# Editing an antibody against an eL8/eL30-family protein

The surface this antibody covered was mostly helical, with hydrophobic side chains such as leucine, valine and phenylalanine lying among lysines and serines. It belongs to a Sporomusaceae protein containing a ribosomal protein eL8/eL30/eS12/Gadd45 domain.

Target sequence: MKQQKVVSALGLAQKAGKIISGEFAVEKAIRSRRVKLLLVAKDSSENTKKAYRNMAEFYKIPLYEILSREVLGSCIGKHNRAALAIVDEGFKQVIDSALSDC

Starting antibody Fv, heavy and light variable domains: VH: EVQLVESGGGVVQPGGSLRLSCVASGFTSRYDLMNWVRQAPGKGLEWVAFVLNFADTKYYAESVRGRFTISRDDSKNTVFLQMDSLRPEDTAIYYCAKGTLLGDEGVFDAGFHHWGQGTLVTVSS VL: QSALTQPASVSGSPGQSITISCTGTTSDIGLYFLVSWYQQHPGKAPKAIIFDDSKRPSGISNRFSGSKFGNTASLTISGLQAEDEADYYCAADDSKSAALFGGGTKVTVL

Structure prediction before any mutation:
């Protein structure tokens, strides 16, 4: 699997208004049960990763640790982002398909 | 075999409106990405808008945002482009183009794999 | 101008190979964006010939090949034939649009 397909899907989901980014906005979306899939950058701090893993486990949200903060930010036309939240089931399925090379 | 047929083009004065239709036949999917792409006379290709039905997802080029509205009627396998407040620079052949986000084997491809033959829109006084 | 730059024209003799470049003037063709190529004969609709940088749709001759290095994509047509005479467009994703097309390249077969 090429990570380019994941990046393309994320860019499209952002254009569709189905990506939430930013630490506060992502946490708020998780707590309101809007998040269908959570992506956390591999180069996020261990404390950050642990916090997202704990929230994802509690709210039963699938989580992948993938790509970098730079790549996650740039695929949605923004600066570094530690995490992206996908708030649409259809885009979750598209992104899952792009990831399922494994 | 996927076929796309556009209609609704014509001559209209500046400030006027037109509604384009694109009827799809052959294999279709809720994960299809349906696009309008236009080409002004003697010029290159310009993406205009897309729609995905599964998330009511619509997106527009900056040059048409607020003036054009894309929509889809799955019961008729039809995509529409409502064009309001038309300007002379909107004069072009308008193509319907299809890609898909999730294919039969799980592989997605958002490229423009299928194209209609286009419908001409002329905006002049 | 667009963020994707193509030469205005390229020519070659029958049987030879030609290459059309498509260079991003920003980072939009970098490591992370996929490039597609379209062929358009005069008066006809475009046809997809390359997607995902280098893949060919079903029915497209293996004389067409695509590659990408850095922010430059290339379309190579080998064994050039008269029917290859057409306009060729590259396209890539962009943060502000679903597709950004290059300006097009007219291929002439001598």
């Amino acid at each position: 699997m090429k990570q380019q397909k994941v990046v393309s899907a994320l860019g499209l989901a952002q254009k569709a208004g189905k990506i939430i980014s930013g630490e506060f906005a992502v946490e708020k979306a998780i707590r309101s049960r809007r998040v269908k899939l959570l992506l956390v950058a591999k180069d996020s701090s261990e404390n950050t990763k642990k916090a997202y893993r704990n929230m994802a486990e509690f709210y039963k949200i699938p989580l992948y640790e993938i790509l970098s903060r730079e790549v996650l930010g740039s695929c949605i036309g923004k600066h570094n982002r530690a995490a992206l939240a996908i708030v649409d089931e259809g885009f979750k399925q598209v992104i899952d398909s792009a990831l399922s090379d494994c | 075999e996927v076929q796309l047929v556009e209609s609704g083009g014509g001559v209209v004065q500046p400030g006027g409106s037109l509604r384009l239709s694109c009827v799809a036949s052959g294999f279709t999917s809720r994960y299809d990405l349906m696009n309008w792409v236009r080409q002004a006379p003697g010029k290159g290709l310009e993406w205009v808008a897309f729609v995905l039905n599964f998330a009511d997802t619509k997106y527009y080029a900056e040059s048409v945002r607020g003036r054009f509205t894309i929509s889809r009627d799955d019961s008729k396998n039809t995509v529409f482009l409502q064009m309001d407040s038309l300007r002379p620079e909107d004069t072009a052949i308008y193509y319907c183009a299809k890609g898909t986000l999730l294919g039969d084997e799980g592989v997605f491809d958002a490229g423009f794999h299928h194209w209609g033959q286009g419908t001409l829109v002329t905006v002049s006084s | 101008q667009s963020a994707l730059t193509q030469p205005a024209s390229v020519s070659g003799s029958p049987g030879q190979s030609i290459t059309i470049s498509c260079t991003g003037t920003t980072s939009d063709i970098g490591l992370y964006f996929l490039v597609s190529w379209y062929q358009q004969h005069p008066g006809k609709a475009p046809k997809a010939i390359i997607f995902d940088d280098s893949k060919r749709p079903s029915g497209i001759s293996n004389r067409f090949s695509g590659s990408k290095f850095g922010n430059t994509a290339s379309l190579t047509i080998s064994g050039l034939q008269a029917e290859d005479e057409a306009d060729y467009y590259c396209a890539a994703d962009d943060s502000k649009s679903a597709a950004l097309f290059g300006g097009g390249t007219k291929v002439t077969v001598l």

All structures and outcomes here were model predictions, and experiments might show something different. Numbering runs sequentially along each chain. Antibody residues are marked heavy or light, and unmarked residues belong to the target. Each round edited the baseline, the best design up to that point.

## Light S97Y

We began with light Ser97, in CDR-L3, whose backbone hydrogen-bonded to the target's Lys15. The S97Y variant's predicted affinity was about unchanged, so the baseline stayed. Tyrosine only grazed Lys15, and heavy Leu101 lost contact with Leu12. The ring apparently found nothing useful to grip.

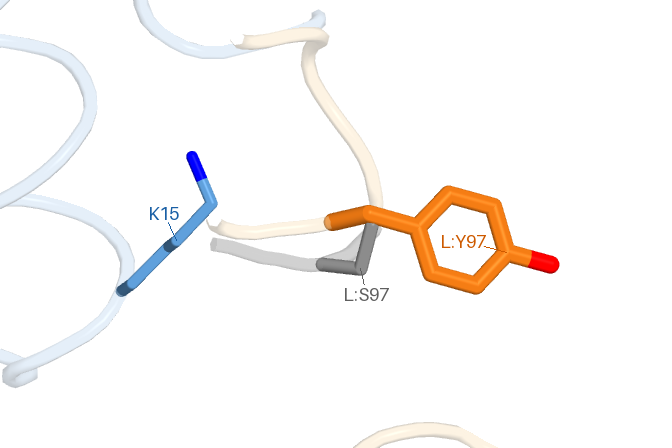
Light S97Y beside Lys15, with the old side chain gray, the new one orange and target residues blue. The close-ups each come from a single predicted structure, whose polar contacts are dashed; the description keeps to bonds found in a majority of the models.

## Heavy F50N + T57V

In CDR-H2, heavy Phe50 rested on Leu12 and heavy Thr57 on Ala16. The pair of edits was predicted to reduce affinity and was dropped. No reliable pose emerged. Putting a polar amide against leucine was a plausible cost, but either edit could have been responsible.

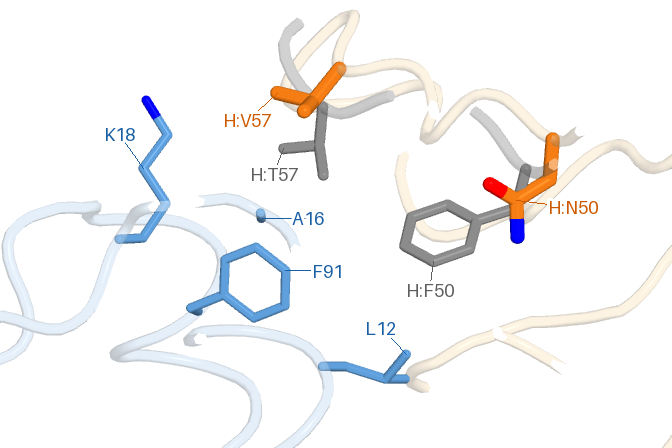
Heavy F50N + T57V with the target's Leu12, Ala16, Lys18 and Phe91.

## Heavy L52Y

Nearby, heavy Leu52 lay against the target's Phe91. Compared with the baseline, L52Y was judged far worse in predicted binding. The model could not place this variant with confidence, so we can only suspect that tyrosine was too large or too polar for that hydrophobic spot.

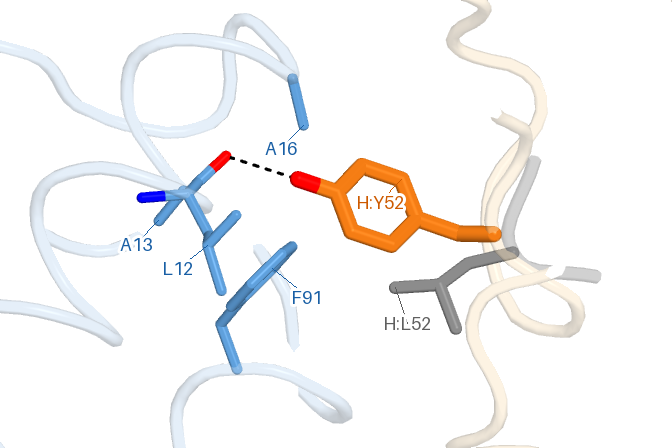
Heavy L52Y with the target's Leu12, Ala13, Ala16 and Phe91.

## Heavy Y59H + light Y32D

Heavy Tyr59, in CDR-H2, leaned on Lys15, and light Tyr32, in CDR-L1, on Val7 and Val71. Of baseline and variant, the baseline was by far the better predicted binder. Again the pose was uncertain. A smaller, more polar ring on Lys15 or a charge beside the valines might each have hurt.

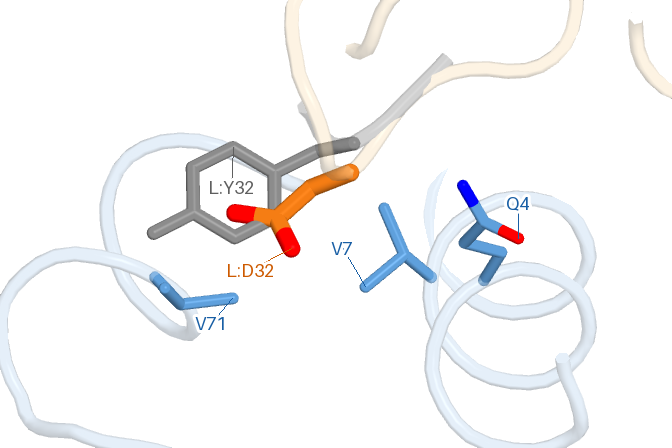
Light Y32D with the target's Gln4, Val7 and Val71.

## Light S95D

Light Ser95, in CDR-L3, just brushed Lys15. Bearing S95D, the antibody was expected to bind about as strongly, and serine stayed. Aspartate remained equally peripheral and formed no salt bridge, which suggested that merely placing an acid near a lysine was not enough.

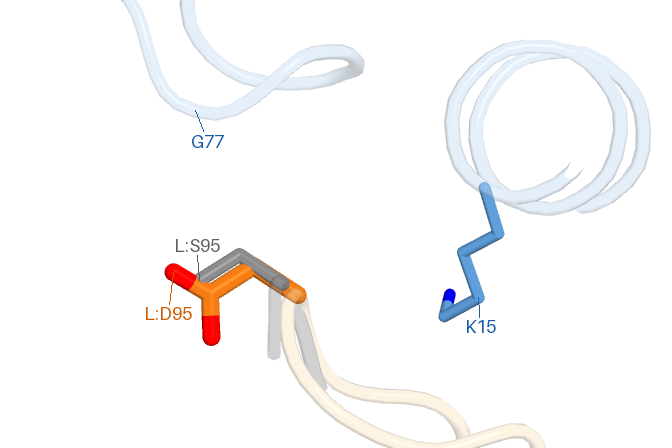
Light S95D with the target's Lys15 and Gly77.

## Heavy Y59F + light D94W

Both residues met Lys15, heavy Tyr59 by packing and light Asp94, in CDR-L3, through a backbone hydrogen bond. Predicted affinity was maintained, and the baseline stood. Phenylalanine covered Lys15 and reached Ala16, while tryptophan only skimmed Leu12 and Lys15. The tyrosine hydroxyl seemed dispensable, although the edits could have offset each other.

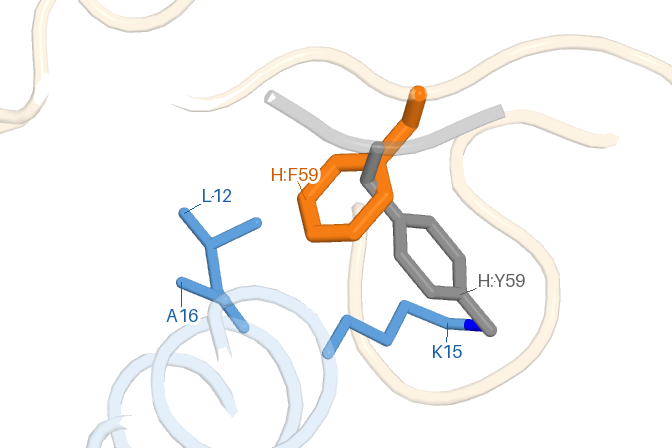
Heavy Y59F with the target's Leu12, Lys15 and Ala16.

## Light F33L

Light Phe33, in CDR-L1, made only glancing contact with Gln4. F33L was predicted to preserve affinity and was not adopted. Leucine had no lasting target contact, so in this pose there was probably little to lose.

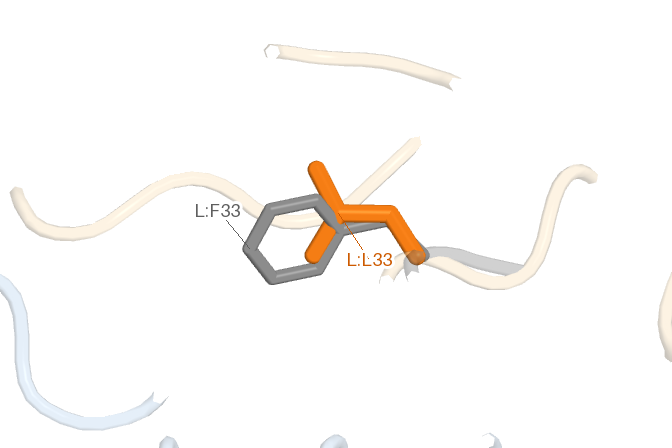
Light F33L, with no target residue close enough to be drawn.

## Heavy A110L

Heavy Ala110, in CDR-H3, had no consistent contact with the target. Against the baseline, A110L was judged a better binder by the model, and it became the new baseline. Leucine lightly touched Ser8 and Leu12, and heavy Phe108 gained a backbone hydrogen bond to Ser97. The longer side chain may have filled a gap and settled the loop.

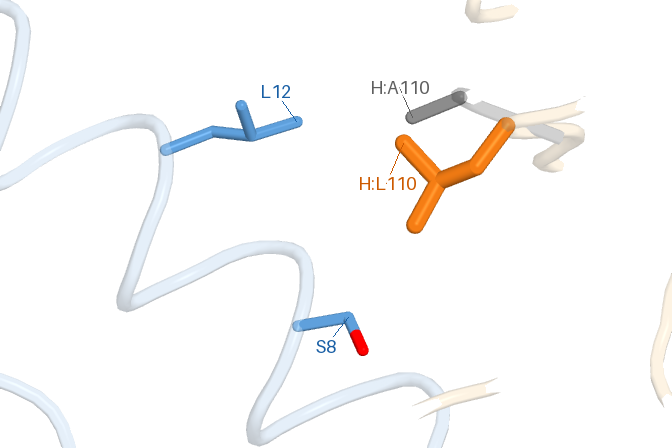
Heavy A110L with the target's Ser8 and Leu12.

## Heavy L101P

In the same loop, heavy Leu101 bridged Leu12 and Val94. Between the baseline and L101P, the prediction strongly favored the baseline. Proline kept Leu12 but lost Val94. Its ring reaches less far and restricts the backbone, so it may have cost both packing and loop shape.

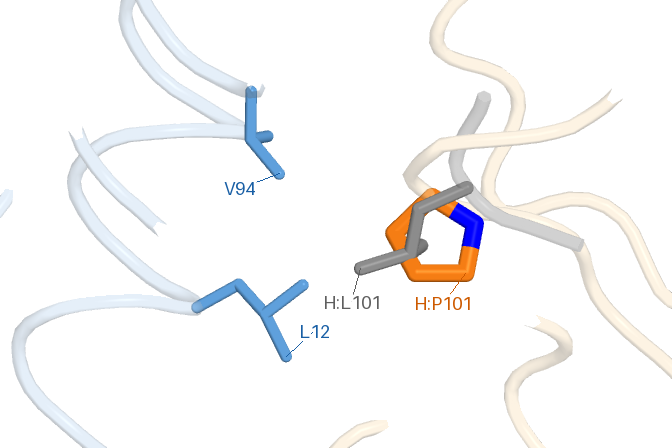
Heavy L101P with the target's Leu12 and Val94.

## Heavy F108S

Heavy Phe108, also in CDR-H3, nestled among Lys5, Ser8, Ala9, Val94, Ser97 and Ala98, with its backbone bonded to Ser97. With F108S, the antibody was predicted to bind less strongly, so phenylalanine stayed. Serine made only a backbone hydrogen bond to Lys5, and other heavy-chain contacts with Phe91 and Gln93 disappeared. Removing the ring probably left a hollow between the helices.

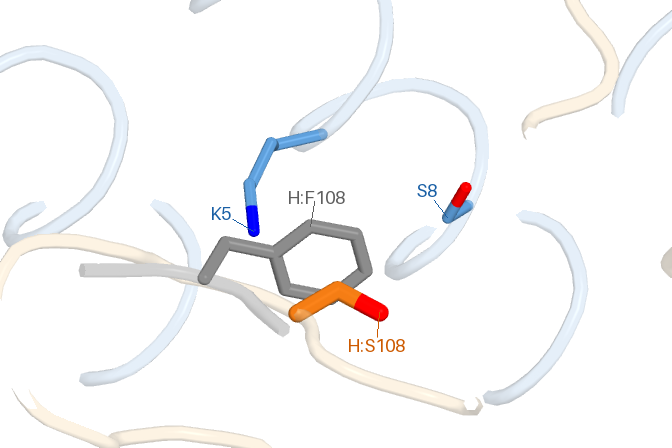
Heavy F108S with the target's Lys5 and Ser8, the old binder laid onto the new pose.

## Heavy F50M + Y59Q

Back in CDR-H2, heavy Phe50 sat on Leu12 and heavy Tyr59 on Lys15. The variant's predicted affinity fell sharply, and it was discarded. Methionine scarcely reached Leu12, glutamine still lay on Lys15, and heavy Phe108 lost its bond to Ser97. Flexible chains seemed poor substitutes for flat rings, though we could not divide the blame.

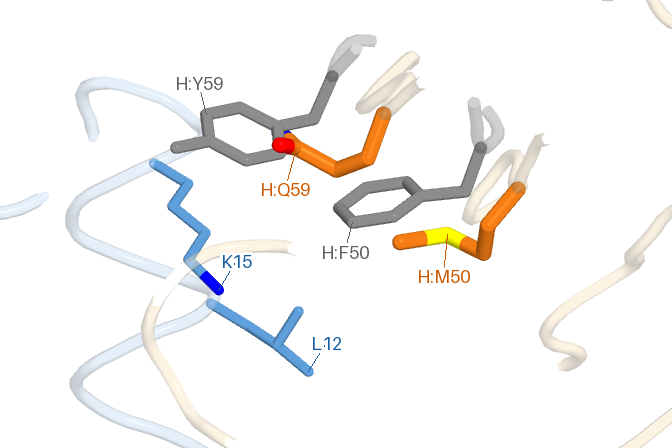
Heavy F50M + Y59Q with the target's Leu12 and Lys15.

## Heavy L102I

Heavy Leu102, in CDR-H3, lay against Gln93 and Val94. L102I was predicted to weaken binding and was set aside. Isoleucine kept those contacts and added Ser97, but heavy Gly106 and heavy Phe108 lost their backbone bonds to that serine, and heavy Ala55 left Phe91. Branching closer to the backbone may have nudged the loop out of position.

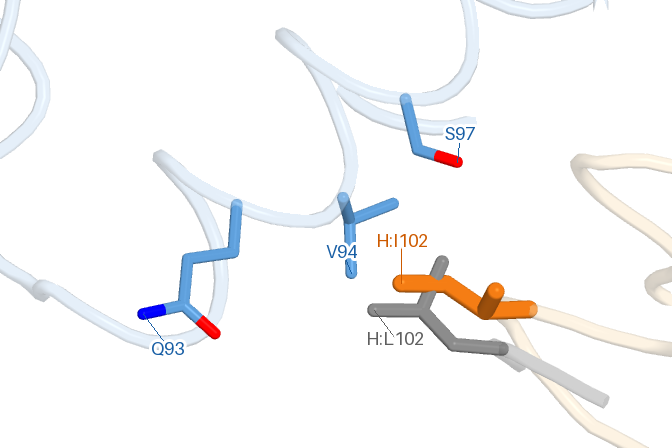
Heavy L102I with the target's Gln93, Val94 and Ser97.

## Heavy Y59I + L110E

Heavy Tyr59 covered Lys15, while heavy Leu110 brushed Ser8 and Leu12. This variant's predicted binding was judged far below the baseline's. Isoleucine still touched Lys15, glutamate hydrogen-bonded to Ser8, and contacts appeared at Asp88 and Gly90. However, heavy Phe108 lost Ala98 and its bond to Ser97. The missing ring, a partly buried charge, or both could have outweighed the gains.

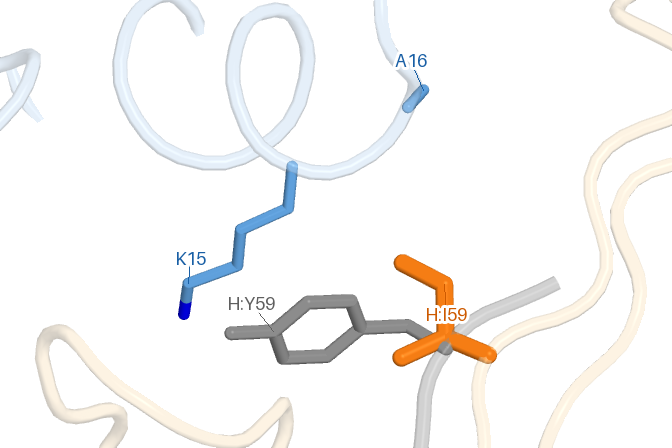
Heavy Y59I with the target's Lys15 and Ala16.

## Heavy L52D + light L34S

Heavy Leu52 contacted Phe91, and light Leu34, in CDR-L1, contacted Gln4 and Lys5. Of the two designs, the baseline was much the stronger predicted binder. The variant had no dependable pose. Both edits traded hydrophobic packing for short polar groups, a likely cost, but neither was tested alone.

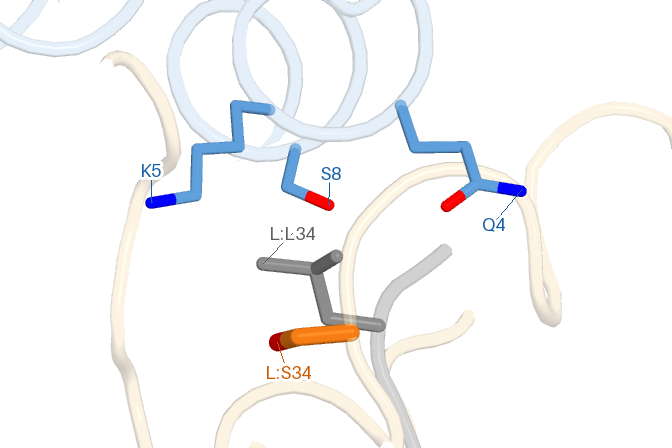
Light L34S with the target's Gln4, Lys5 and Ser8, the variant laid onto the earlier design's pose.

## Light Y32G + S95I

By now, light Tyr32 rested on Gln3, and light Ser95 had no stable target contact. Bearing both edits, the antibody was predicted to bind more strongly, and this became the baseline. Glycine grazed Gln4 and Val7, and isoleucine packed on Gly77. Light Leu31 gained Ser74 and Cys75, and heavy Leu110 settled onto Ser8, though heavy Ala55 left Phe91. Glycine may have let CDR-L1 reseat while isoleucine added packing, but the credit belonged to the pair.

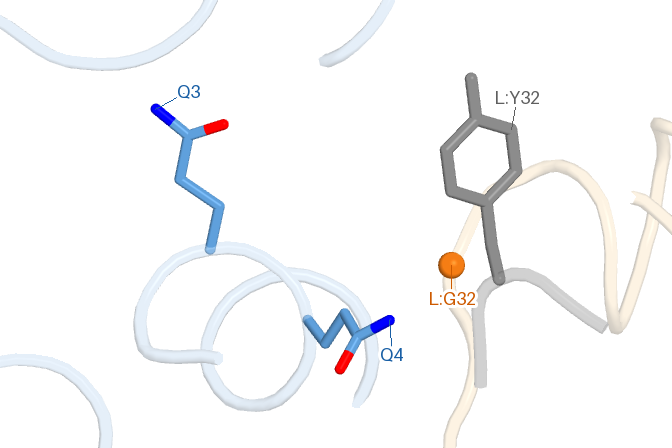
Light Y32G with the target's Gln3 and Gln4.

## Heavy F108L + light D93N

Heavy Phe108 filled its site between the helices, its backbone now bonded to Lys5 and Ser97. Light Asp93, in CDR-L3, hydrogen-bonded to Ser8. Predicted affinity decreased, and the baseline held. Leucine retained only packing on Lys5 and the bond to Ser97, asparagine bonded to Ser8's backbone, and light Lys55 lost a salt bridge with Asp101. Underfilling the site would echo F108S, although D93N may have contributed.

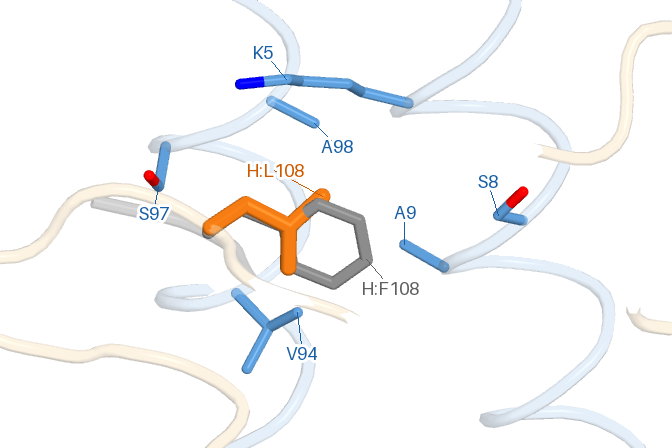
Heavy F108L with the target's Lys5, Ser8, Ala9, Val94, Ser97 and Ala98.

## Light F33L + L34I

In this baseline, light Phe33 lay on Val7, Ser8 and Cys75. Light Leu34 touched Lys5 and Ser8, with a backbone hydrogen bond to the latter. The pair was predicted to reduce affinity and was not kept. Isoleucine preserved its contacts, but the new leucine missed Cys75. Heavy Leu110 also left Ser8, and light Lys55 lost its salt bridge. F33L, harmless earlier, may have mattered once that ring was engaged, though L34I could equally have been the cause.

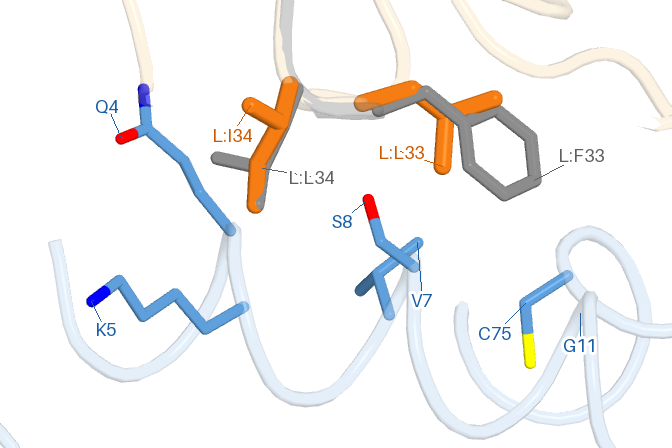
Light F33L + L34I with the target's Gln4, Lys5, Val7, Ser8, Gly11 and Cys75.

## What this target wants from a binder

The best design carried heavy A110L and light Y32G + S95I. It was predicted to bind far better than the start, with moderate confidence in its modelled interface.

Final sequences: VH: EVQLVESGGGVVQPGGSLRLSCVASGFTSRYDLMNWVRQAPGKGLEWVAFVLNFADTKYYAESVRGRFTISRDDSKNTVFLQMDSLRPEDTAIYYCAKGTLLGDEGVFDLGFHHWGQGTLVTVSS VL: QSALTQPASVSGSPGQSITISCTGTTSDIGLGFLVSWYQQHPGKAPKAIIFDDSKRPSGISNRFSGSKFGNTASLTISGLQAEDEADYYCAADDIKSAALFGGGTKVTVL

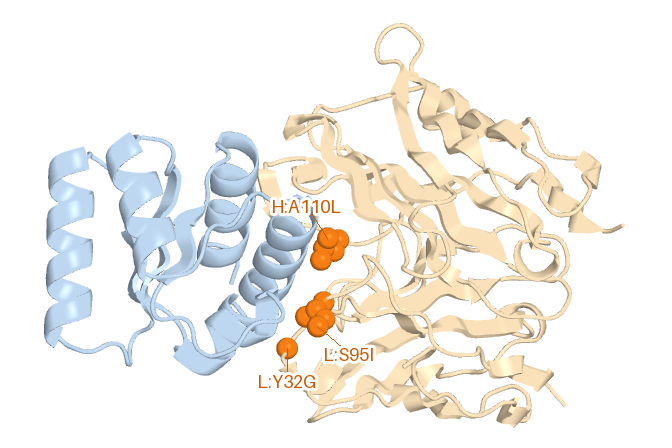
The final complex, with the target pale blue, the antibody pale orange and side chains that differ from the start as orange spheres.

The predictions favored a hydrophobic core supplied by the heavy chain. That meant a large ring at heavy 108 between Ala9 and Val94, and leucines at heavy 52 on Phe91, heavy 101 across Leu12 and Val94, heavy 102 beside Gln93 and heavy 110 over Ser8. Paired edits also pointed to aromatic rings at heavy 50 and 59, over Leu12 and Lys15.

On the light chain, they favored glycine at 32 together with isoleucine at 95, while keeping light Phe33 and light Leu34 against the helix bearing Ser8. Backbone hydrogen bonds from CDR-H3 to the target's Ser97 also looked worth protecting.

The models argued against tyrosine at heavy 52, proline at heavy 101, isoleucine at heavy 102 and a small side chain at heavy 108. Variants that put polar or charged groups into the hydrophobic core consistently fared worse in prediction, while adding bulk or charge to the light chain near Lys15 brought no predicted gain.